# Changing a minibinder against a Profftella BolA family protein

The target is a BolA family protein from Profftella, or possibly one domain of it. The site centres on its N-terminal helix, which offers a hydrophobic face bordered by lysines.

Target sequence: MLSYLILFIKKIMHIKSEFIKNHISSCINCLYINVQGKNKHFKLTIVSPIFLNKNYVERHKIIYSLLNEYIIENKIHALSIKTFTPEEFKN

Starting 88-residue minibinder: SERMAERKEILQKIKKTKRMVSSLIKSAKSPEEKAEFQRVLRKLQKAENMFKELIEKELGPEPEDEAKDYLIEVLIELVALIKKYENQ

Modelled complex:
């Protein structure tokens, strides 16, 4: 009985976009960050100087490394990531 | 859709949970124990109605998150009640 209920709670408990936003903001310097999504599928837009002189693959590796724990725990299934330097975002 | 399939699965789990609580009500050893499980059963009925509406009206993610949050609170209360009376 208890094991069934605990598994039910875990199945419906989900990570919120605001948590992801706050977590990333606490790890890297974000001039701007927007996180949208639900049900383990999230869209991220991040403006940070940390992306300076980094290509698409390098930028994505940074973001995936920050969220790796949640991906492994099946809290995040899919990420759509857009990254900009402050200069790129102005254009 | 995958979202609608998940809603239907959750609805069936709510119905199963109501049957479990109904059994706990029938086996309750005091009026106090019975009343606490009856209150949880009413809350489970409300959660069931929320998920029926999500399915029927094909509501978006915000009502779904609200319904899930409510259901989680009810399930946590149920776990606490089961532990309370199992040890007495």
């Amino acid at each position: 009985m208890l094991s069934y209920l605990i598994l039910f709670i875990k199945k419906i408990m989900h990570i919120k976009s605001e948590f992801i936003k706050n977590h990333i903001s606490s790890c890297i310097n974000c001039l701007y960050i927007n996180v949208q999504g639900k049900n383990k599928h999230f869209k991220l837009t991040i403006v940070s100087p940390i992306f300076l002189n980094k290509n698409y693959v390098e930028r994505h590796k940074i973001i995936y490394s920050l969220l790796n724990e949640y991906i492994i725990e099946n809290k995040i299934h899919a990420l759509s990531i857009k990254t900009f330097t402050p200069e790129e975002f102005k254009n | 859709s995958e979202r609608m399939a998940e809603r239907k699965e959750i609805l069936q789990k709510i119905k199963k949970t109501k049957r479990m609580v109904s059994s706990l009500i029938k086996s309750a050893k005091s009026p106090e124990e019975k009343a606490e499980f009856q209150r949880v059963l009413r809350k489970l009925q409300k959660a069931e109605n929320m998920f029926k509406e999500l399915i029927e009206k094909e509501l978006g993610p915000e009502p779904e998150d609200e319904a899930k949050d409510y259901l989680i609170e009810v399930l946590i209360e149920l776990v606490a009640l089961i532990k309370k009376y199992e040890n007495q």

Binder helix 1 lies along target Met1, Tyr4, Phe8 and Lys11, while helix 3 covers target Leu2, Leu5, Ile9, Ile12 and Met13. Every effect described here rests on a computed assessment of a predicted interface, so neither structures nor outcomes are measured. The starting design is the first lead.

## Round 1

The binder bearing K13R/D69L/L71Y/I72V is predicted to underperform the current lead. It cannot be placed reliably, so only the old contacts offer clues. Binder Asp69 pairs with target Lys16, a salt bridge leucine cannot form, while the other changes alter side chains resting on target Phe8 or Ile12. Any of these could contribute, and the set is dropped.

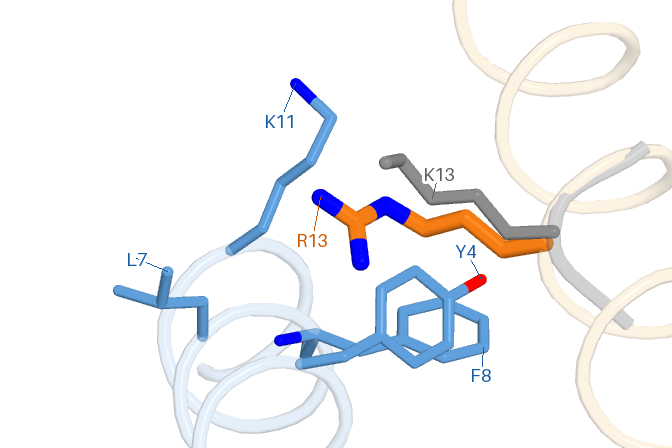
K13R overlaid on the earlier pose, with the old side chain gray, the new one orange and target Tyr4, Leu7, Phe8 and Lys11 blue. The close-ups each come from a single predicted structure, whose polar contacts are dashed; a bond that most other predictions lack is treated as absent in the text.

## Round 2

Carrying M20S/D65N/L71E/L78M, the binder is expected to attach far less firmly than the current lead. No dependable pose emerges. Serine probably cannot cover target Met1 and Tyr4 as binder Met20 does, and Glu71 would bring a charge near the nonpolar target Phe8 and Ile12. Neither effect is isolated.

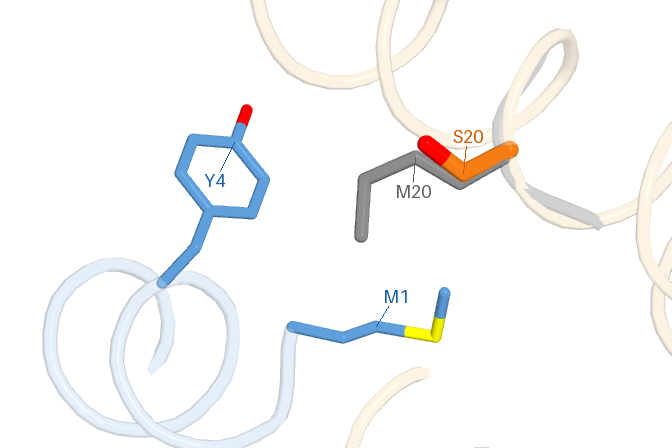
M20S overlaid on the earlier pose, beside target Met1 and Tyr4.

## Round 3

The binder with I10V/T17N/L71V/I76V is predicted to bind less avidly than the current lead. In the lead, Ile10 and Leu71 both rest against target Phe8 and Ile12, while Thr17 and Ile76 only graze the target. Shortening several side chains together may loosen the fit, but the variant's placement is too uncertain to tell.

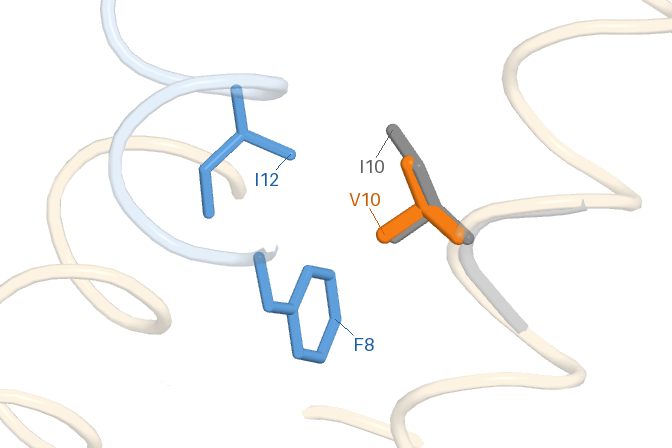
I10V overlaid on the earlier pose, with target Phe8 and Ile12.

## Round 4

The binder bearing E6N/P61R/E64D/L71S is predicted to perform much like the current lead, which stays. The pose shifts: Ser71 gives up leucine's packing on target Phe8 and only brushes Ile12, and Arg61 loses proline's contact with target Lys38. Meanwhile, binder Asn6 reaches target Ile15 and binder Lys68 meets target Ile12. These gains may offset the losses, so Leu71 appears replaceable in this combination.

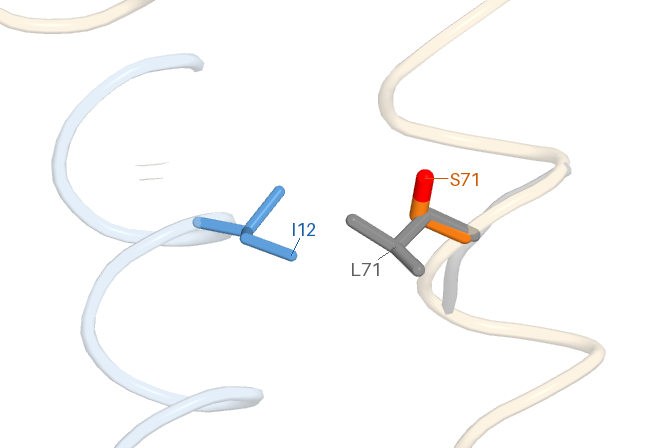
L71S near target Ile12, with the old binder superposed on the new pose.

## Round 5

Carrying K68Q, the binder is expected to attach far more firmly, and it becomes the current lead. The old Lys68 hydrogen-bonds to target Asn39, whereas Gln68 lies against target Ile12 and Lys16. Binder Glu6 and Ile10 gain target Ile15, with Ile10 leaving target Ile12, and binder Pro61 gains target Phe19.

This single change owns the improvement. A neutral amide plausibly sits beside target Lys16 more comfortably than another positive charge, letting the binder engage more of the target helix.

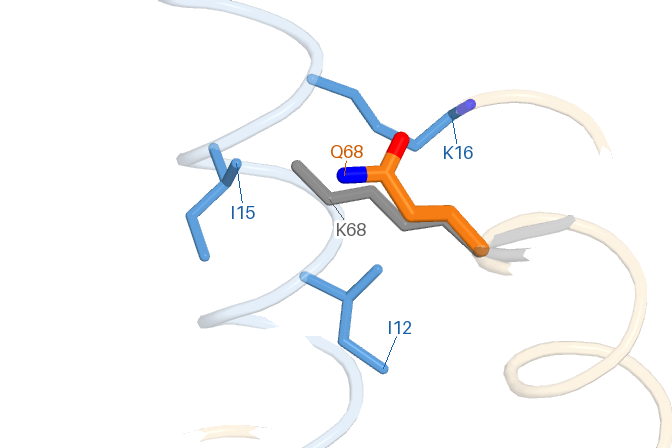
K68Q with target Ile12, Ile15 and Lys16, the old binder superposed on the new pose.

## Round 6

The binder with T17F is predicted to bind far less avidly than the current lead. Thr17 only skims target Tyr4, Leu5 and Phe8, and Phe17 presses against them all. However, the pose shifts, binder Glu6 and Ile10 lose target Ile15, and binder Glu9 stops packing against target Lys11. The ring seems to act as a wedge, gaining local contact at the expense of the wider fit.

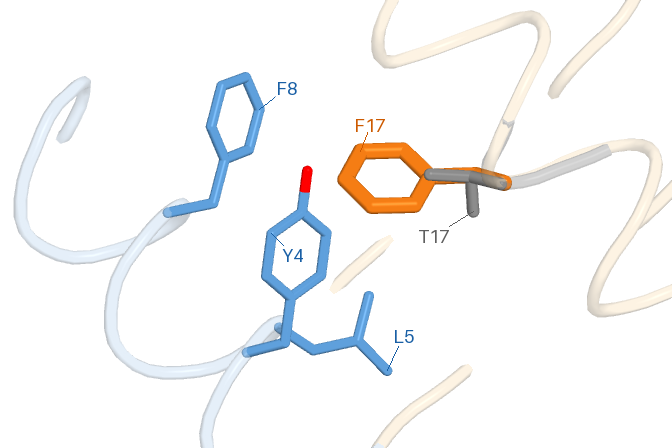
T17F among target Tyr4, Leu5 and Phe8, with the old binder superposed on the new pose.

## Round 7

The binder bearing R3E/E66K/E73D/E86R is predicted to outperform the current lead, and these changes are carried forward with K68Q. Glu3, Lys66 and Arg86 make no lasting contact with the target. Asp73 keeps glutamate's salt bridge to target Lys40 on a shorter side chain, and binder Ile72 now also touches that lysine. Binder Gln68 adds a hydrogen bond to target Lys16, and binder Gln88 reaches target Leu2. The shorter acid may seat helix 3 better, though this round alone cannot assign credit.

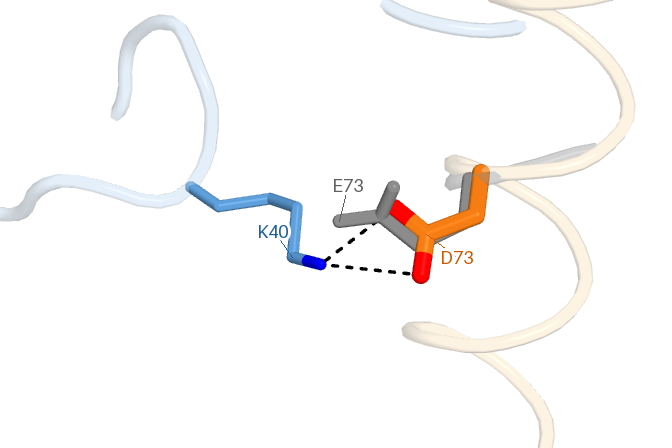
E73D beside target Lys40.

## Round 8

Carrying L24M/E62R/Q68S/L75Y, the binder is expected to attach far less firmly than the current lead. Its position on the target is unresolved. Serine is probably too short to reproduce the contacts of binder Gln68 with target Ile12 and Lys16. Tyr75 also adds bulk and a hydroxyl where leucine fits against target Phe8 and Ile9. Both are plausible causes.

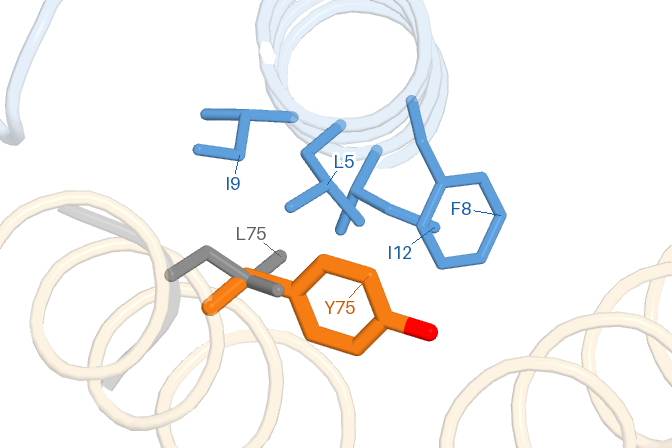
L75Y with target Leu5, Phe8, Ile9 and Ile12.

## Round 9

The binder with K16R/L59E/P61D/K83R is predicted to bind far less avidly than the current lead. Binder Arg16 still meets target Tyr4 and Glu59 stays out of contact, but Arg83 only grazes target Leu2. Asp61 trades proline's packing against target Phe19 and Tyr70 for target His41. The shifted pose loses contact with target Ile15, along with the salt bridge from binder Asp65 to target Lys16. A carboxylate may suit the aromatic patch less well than proline's nonpolar ring.

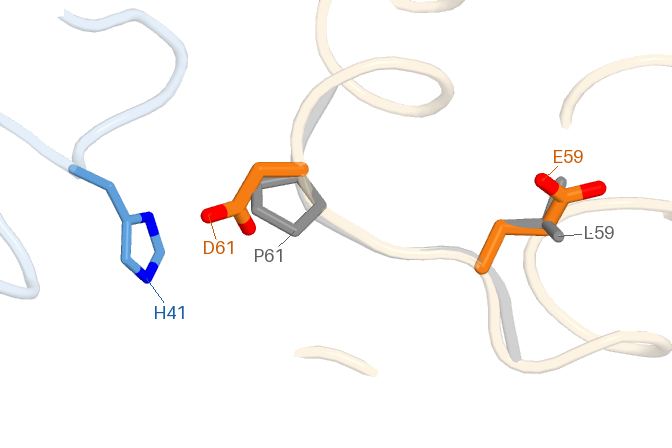
P61D and L59E with target His41, the old binder superposed on the new pose.

## Round 10

The binder bearing D73E is predicted to underperform the current lead by a wide margin. Glu73 still pairs with target Lys40, but the contacts gained in round 7 disappear: binder Gln68 loses its hydrogen bond to target Lys16, and binder Ile72 and Gln88 lose their packing on target Lys40 and Leu2, respectively.

This reversal isolates Asp73 as important to the lead. The charge is unchanged, so the extra methylene probably spoils the spacing between helix 3 and the target.

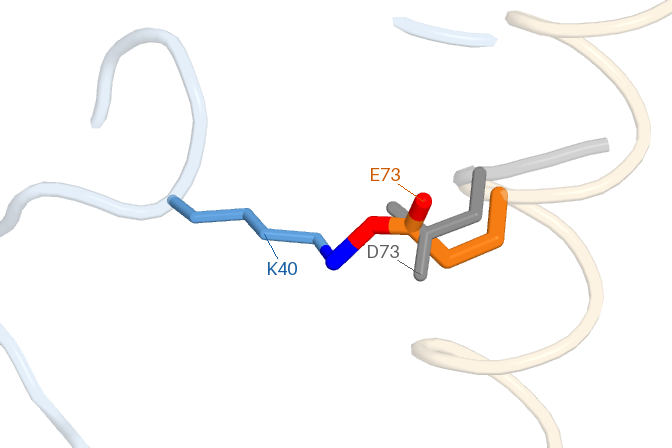
D73E beside target Lys40.

## Round 11

Carrying I14M/K16W/D69E/Q88S, the binder is expected to attach far less firmly than the current lead. Binder Met14 and Trp16 retain target Phe8 and Tyr4, respectively, while Ser88 hardly reaches target Leu2. Asp69 bridges target Lys16 and Lys75, but Glu69 holds neither, and the shifted binder loses target Ile15. Acid length may matter here too, although the accompanying changes leave that open.

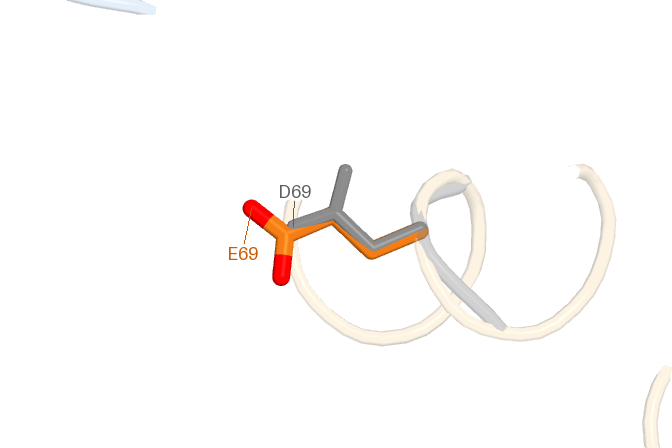
D69E with the old binder superposed on the new pose and no target residue near enough to draw.

## Round 12

The binder with E3S/K13Q/E62K/I72K is predicted to bind far less avidly than the current lead. Ser3 and Lys62 have no stable target partner, and Gln13 keeps target Tyr4 and Phe8 while hydrogen-bonding to target Lys11. Lys72 retains target Ile12 and Met13 but loses Lys40, and the pose moves off target Ile15 and Phe19. Added positive charge near the target's lysines is one possible cause.

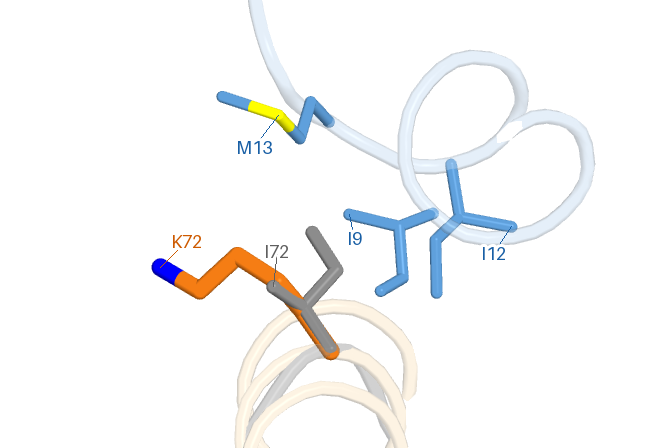
I72K with target Ile9, Ile12 and Met13, the old binder superposed on the new pose.

## Round 13

The binder bearing E62P is predicted to fall far short of the current lead. Glu62 only brushes target Glu69 and Tyr70, and Pro62 is just as marginal beside target Asn39. Yet the pose shifts, and helix 1 loses packing on target Ile15 and Lys11. Local contacts do not explain the drop. A second proline directly after binder Pro61 may distort the start of helix 3.

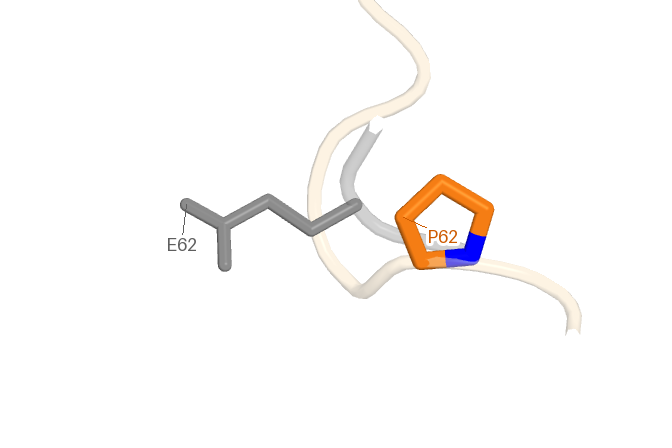
E62P with the old binder superposed on the new pose and no target residue within drawing range.

## Round 14

Carrying I10V/T17S/L75H/L78T, the binder is expected to attach far less firmly than the current lead. The prediction settles on no reliable arrangement. In the lead, Leu75 covers target Phe8 and Ile9, Leu78 covers target Leu5, and Ile10 spans target Phe8, Lys11 and Ile15. Making both leucines polar while trimming helix 1 probably leaves this hydrophobic face poorly matched.

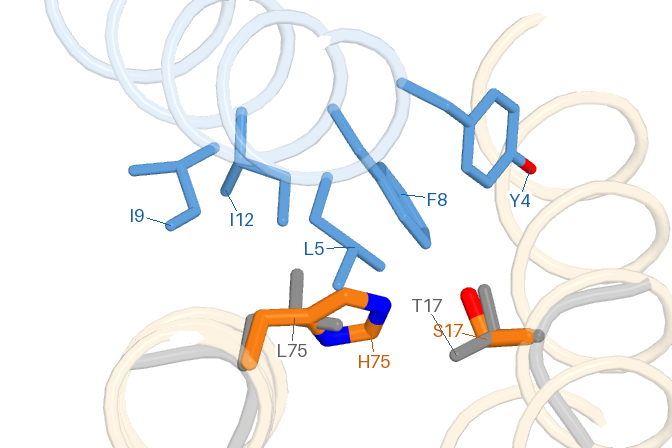
L75H and T17S overlaid on the earlier pose, with target Tyr4, Leu5, Phe8, Ile9 and Ile12.

## Round 15

The binder with S1N/K16R/R39E/I72V is predicted to bind far less avidly than the current lead. Binder Asn1 and Glu39 stay clear of the target, and Arg16 keeps target Tyr4. Val72 holds target Ile12 but no longer reaches Met13 or Lys40. Binder Gln68, Asp69 and Asp73 also lose polar links to target Lys16, Lys75 and Lys40, respectively. Isoleucine's extra carbon may support this network, though I72V is not tested alone.

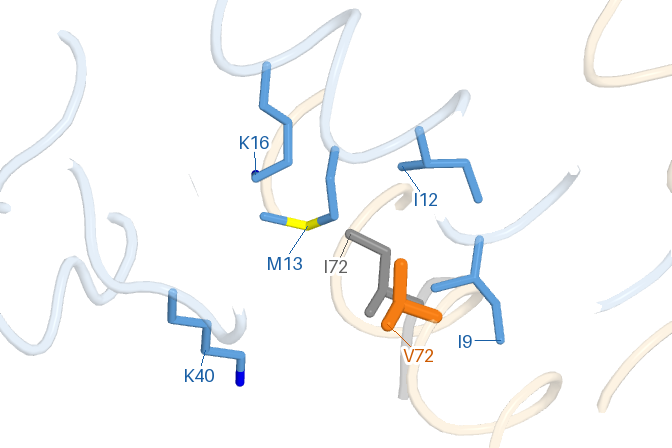
I72V with target Ile9, Ile12, Met13, Lys16 and Lys40.

## Round 16

The binder bearing E9K/K13M/I72Y/K83R is predicted to perform far worse than the current lead. Binder Lys9 replaces a salt bridge to target Lys11 with a nearby like charge, although binder Glu6 takes over that pairing. Binder Met13 preserves the backbone hydrogen bond to target Tyr4. Tyr72 exchanges target Ile12 and Lys40 for Ile9, Arg83 loosens from target Leu2, and packing on target Ile15 and Phe19 is lost. Repulsion and excess bulk may both contribute.

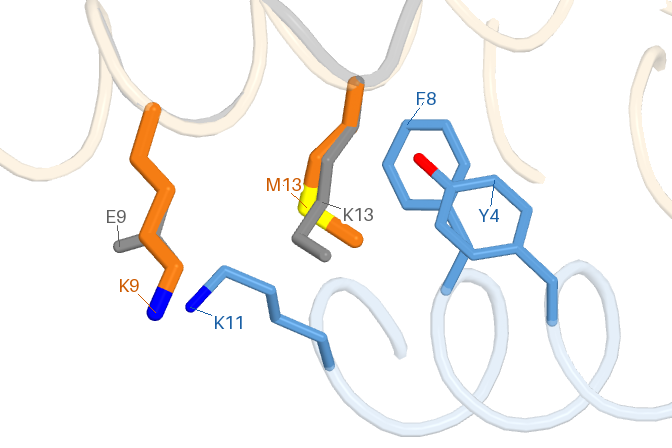
K13M and E9K with target Tyr4, Phe8 and Lys11, the old binder superposed on the new pose.

## The final design

The best design is the round 7 lead, which carries R3E/E66K/K68Q/E73D/E86R. Its interface is modelled with confidence, and it is predicted to bind far better than the start.

Final sequence: SEEMAERKEILQKIKKTKRMVSSLIKSAKSPEEKAEFQRVLRKLQKAENMFKELIEKELGPEPEDKAQDYLIDVLIELVALIKKYRNQ

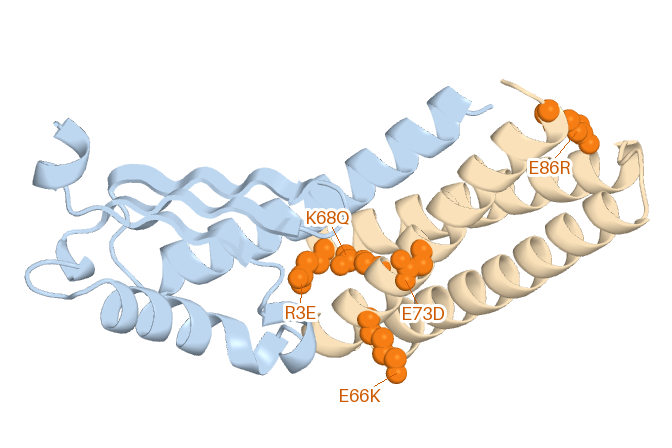
The final complex, with the target pale blue, the binder pale orange and side chains that differ from the start as orange spheres.

## What this target wants from a binder

The predictions favor a continuous nonpolar surface along the target's first helix. Binder Ile10, Ile14, Leu71 and Leu75 surround target Phe8, while binder Met20, Leu24, Leu78, Val79 and Ile82 cover target Met1, Leu2, Tyr4 and Leu5. Binder Ile72 spans target Ile12, Met13 and Lys40, and binder Pro61 meets target Phe19 and Tyr70. Support for these positions comes from contacts and grouped changes, and position 71 accepts serine in one combination.

Around that surface, they favor neutral or acidic partners of suitable length for the target's lysines. The clearest cases are glutamine at binder position 68, beside target Lys16, and aspartate at 73, beside target Lys40. Binder Glu9 pairs with target Lys11, and binder Asp65 and Asp69 with target Lys16 and Lys75.

Single changes argue against phenylalanine at binder position 17, proline at 62, lysine at 68 and glutamate at 73. Grouped changes caution against polar residues at 75 and 78, positive charge at 9 and replacing Ile72. Overall, the predictions favor side chains that keep both binder helices seated as far as target Ile15 and Phe19, even where a larger residue would make more local contact.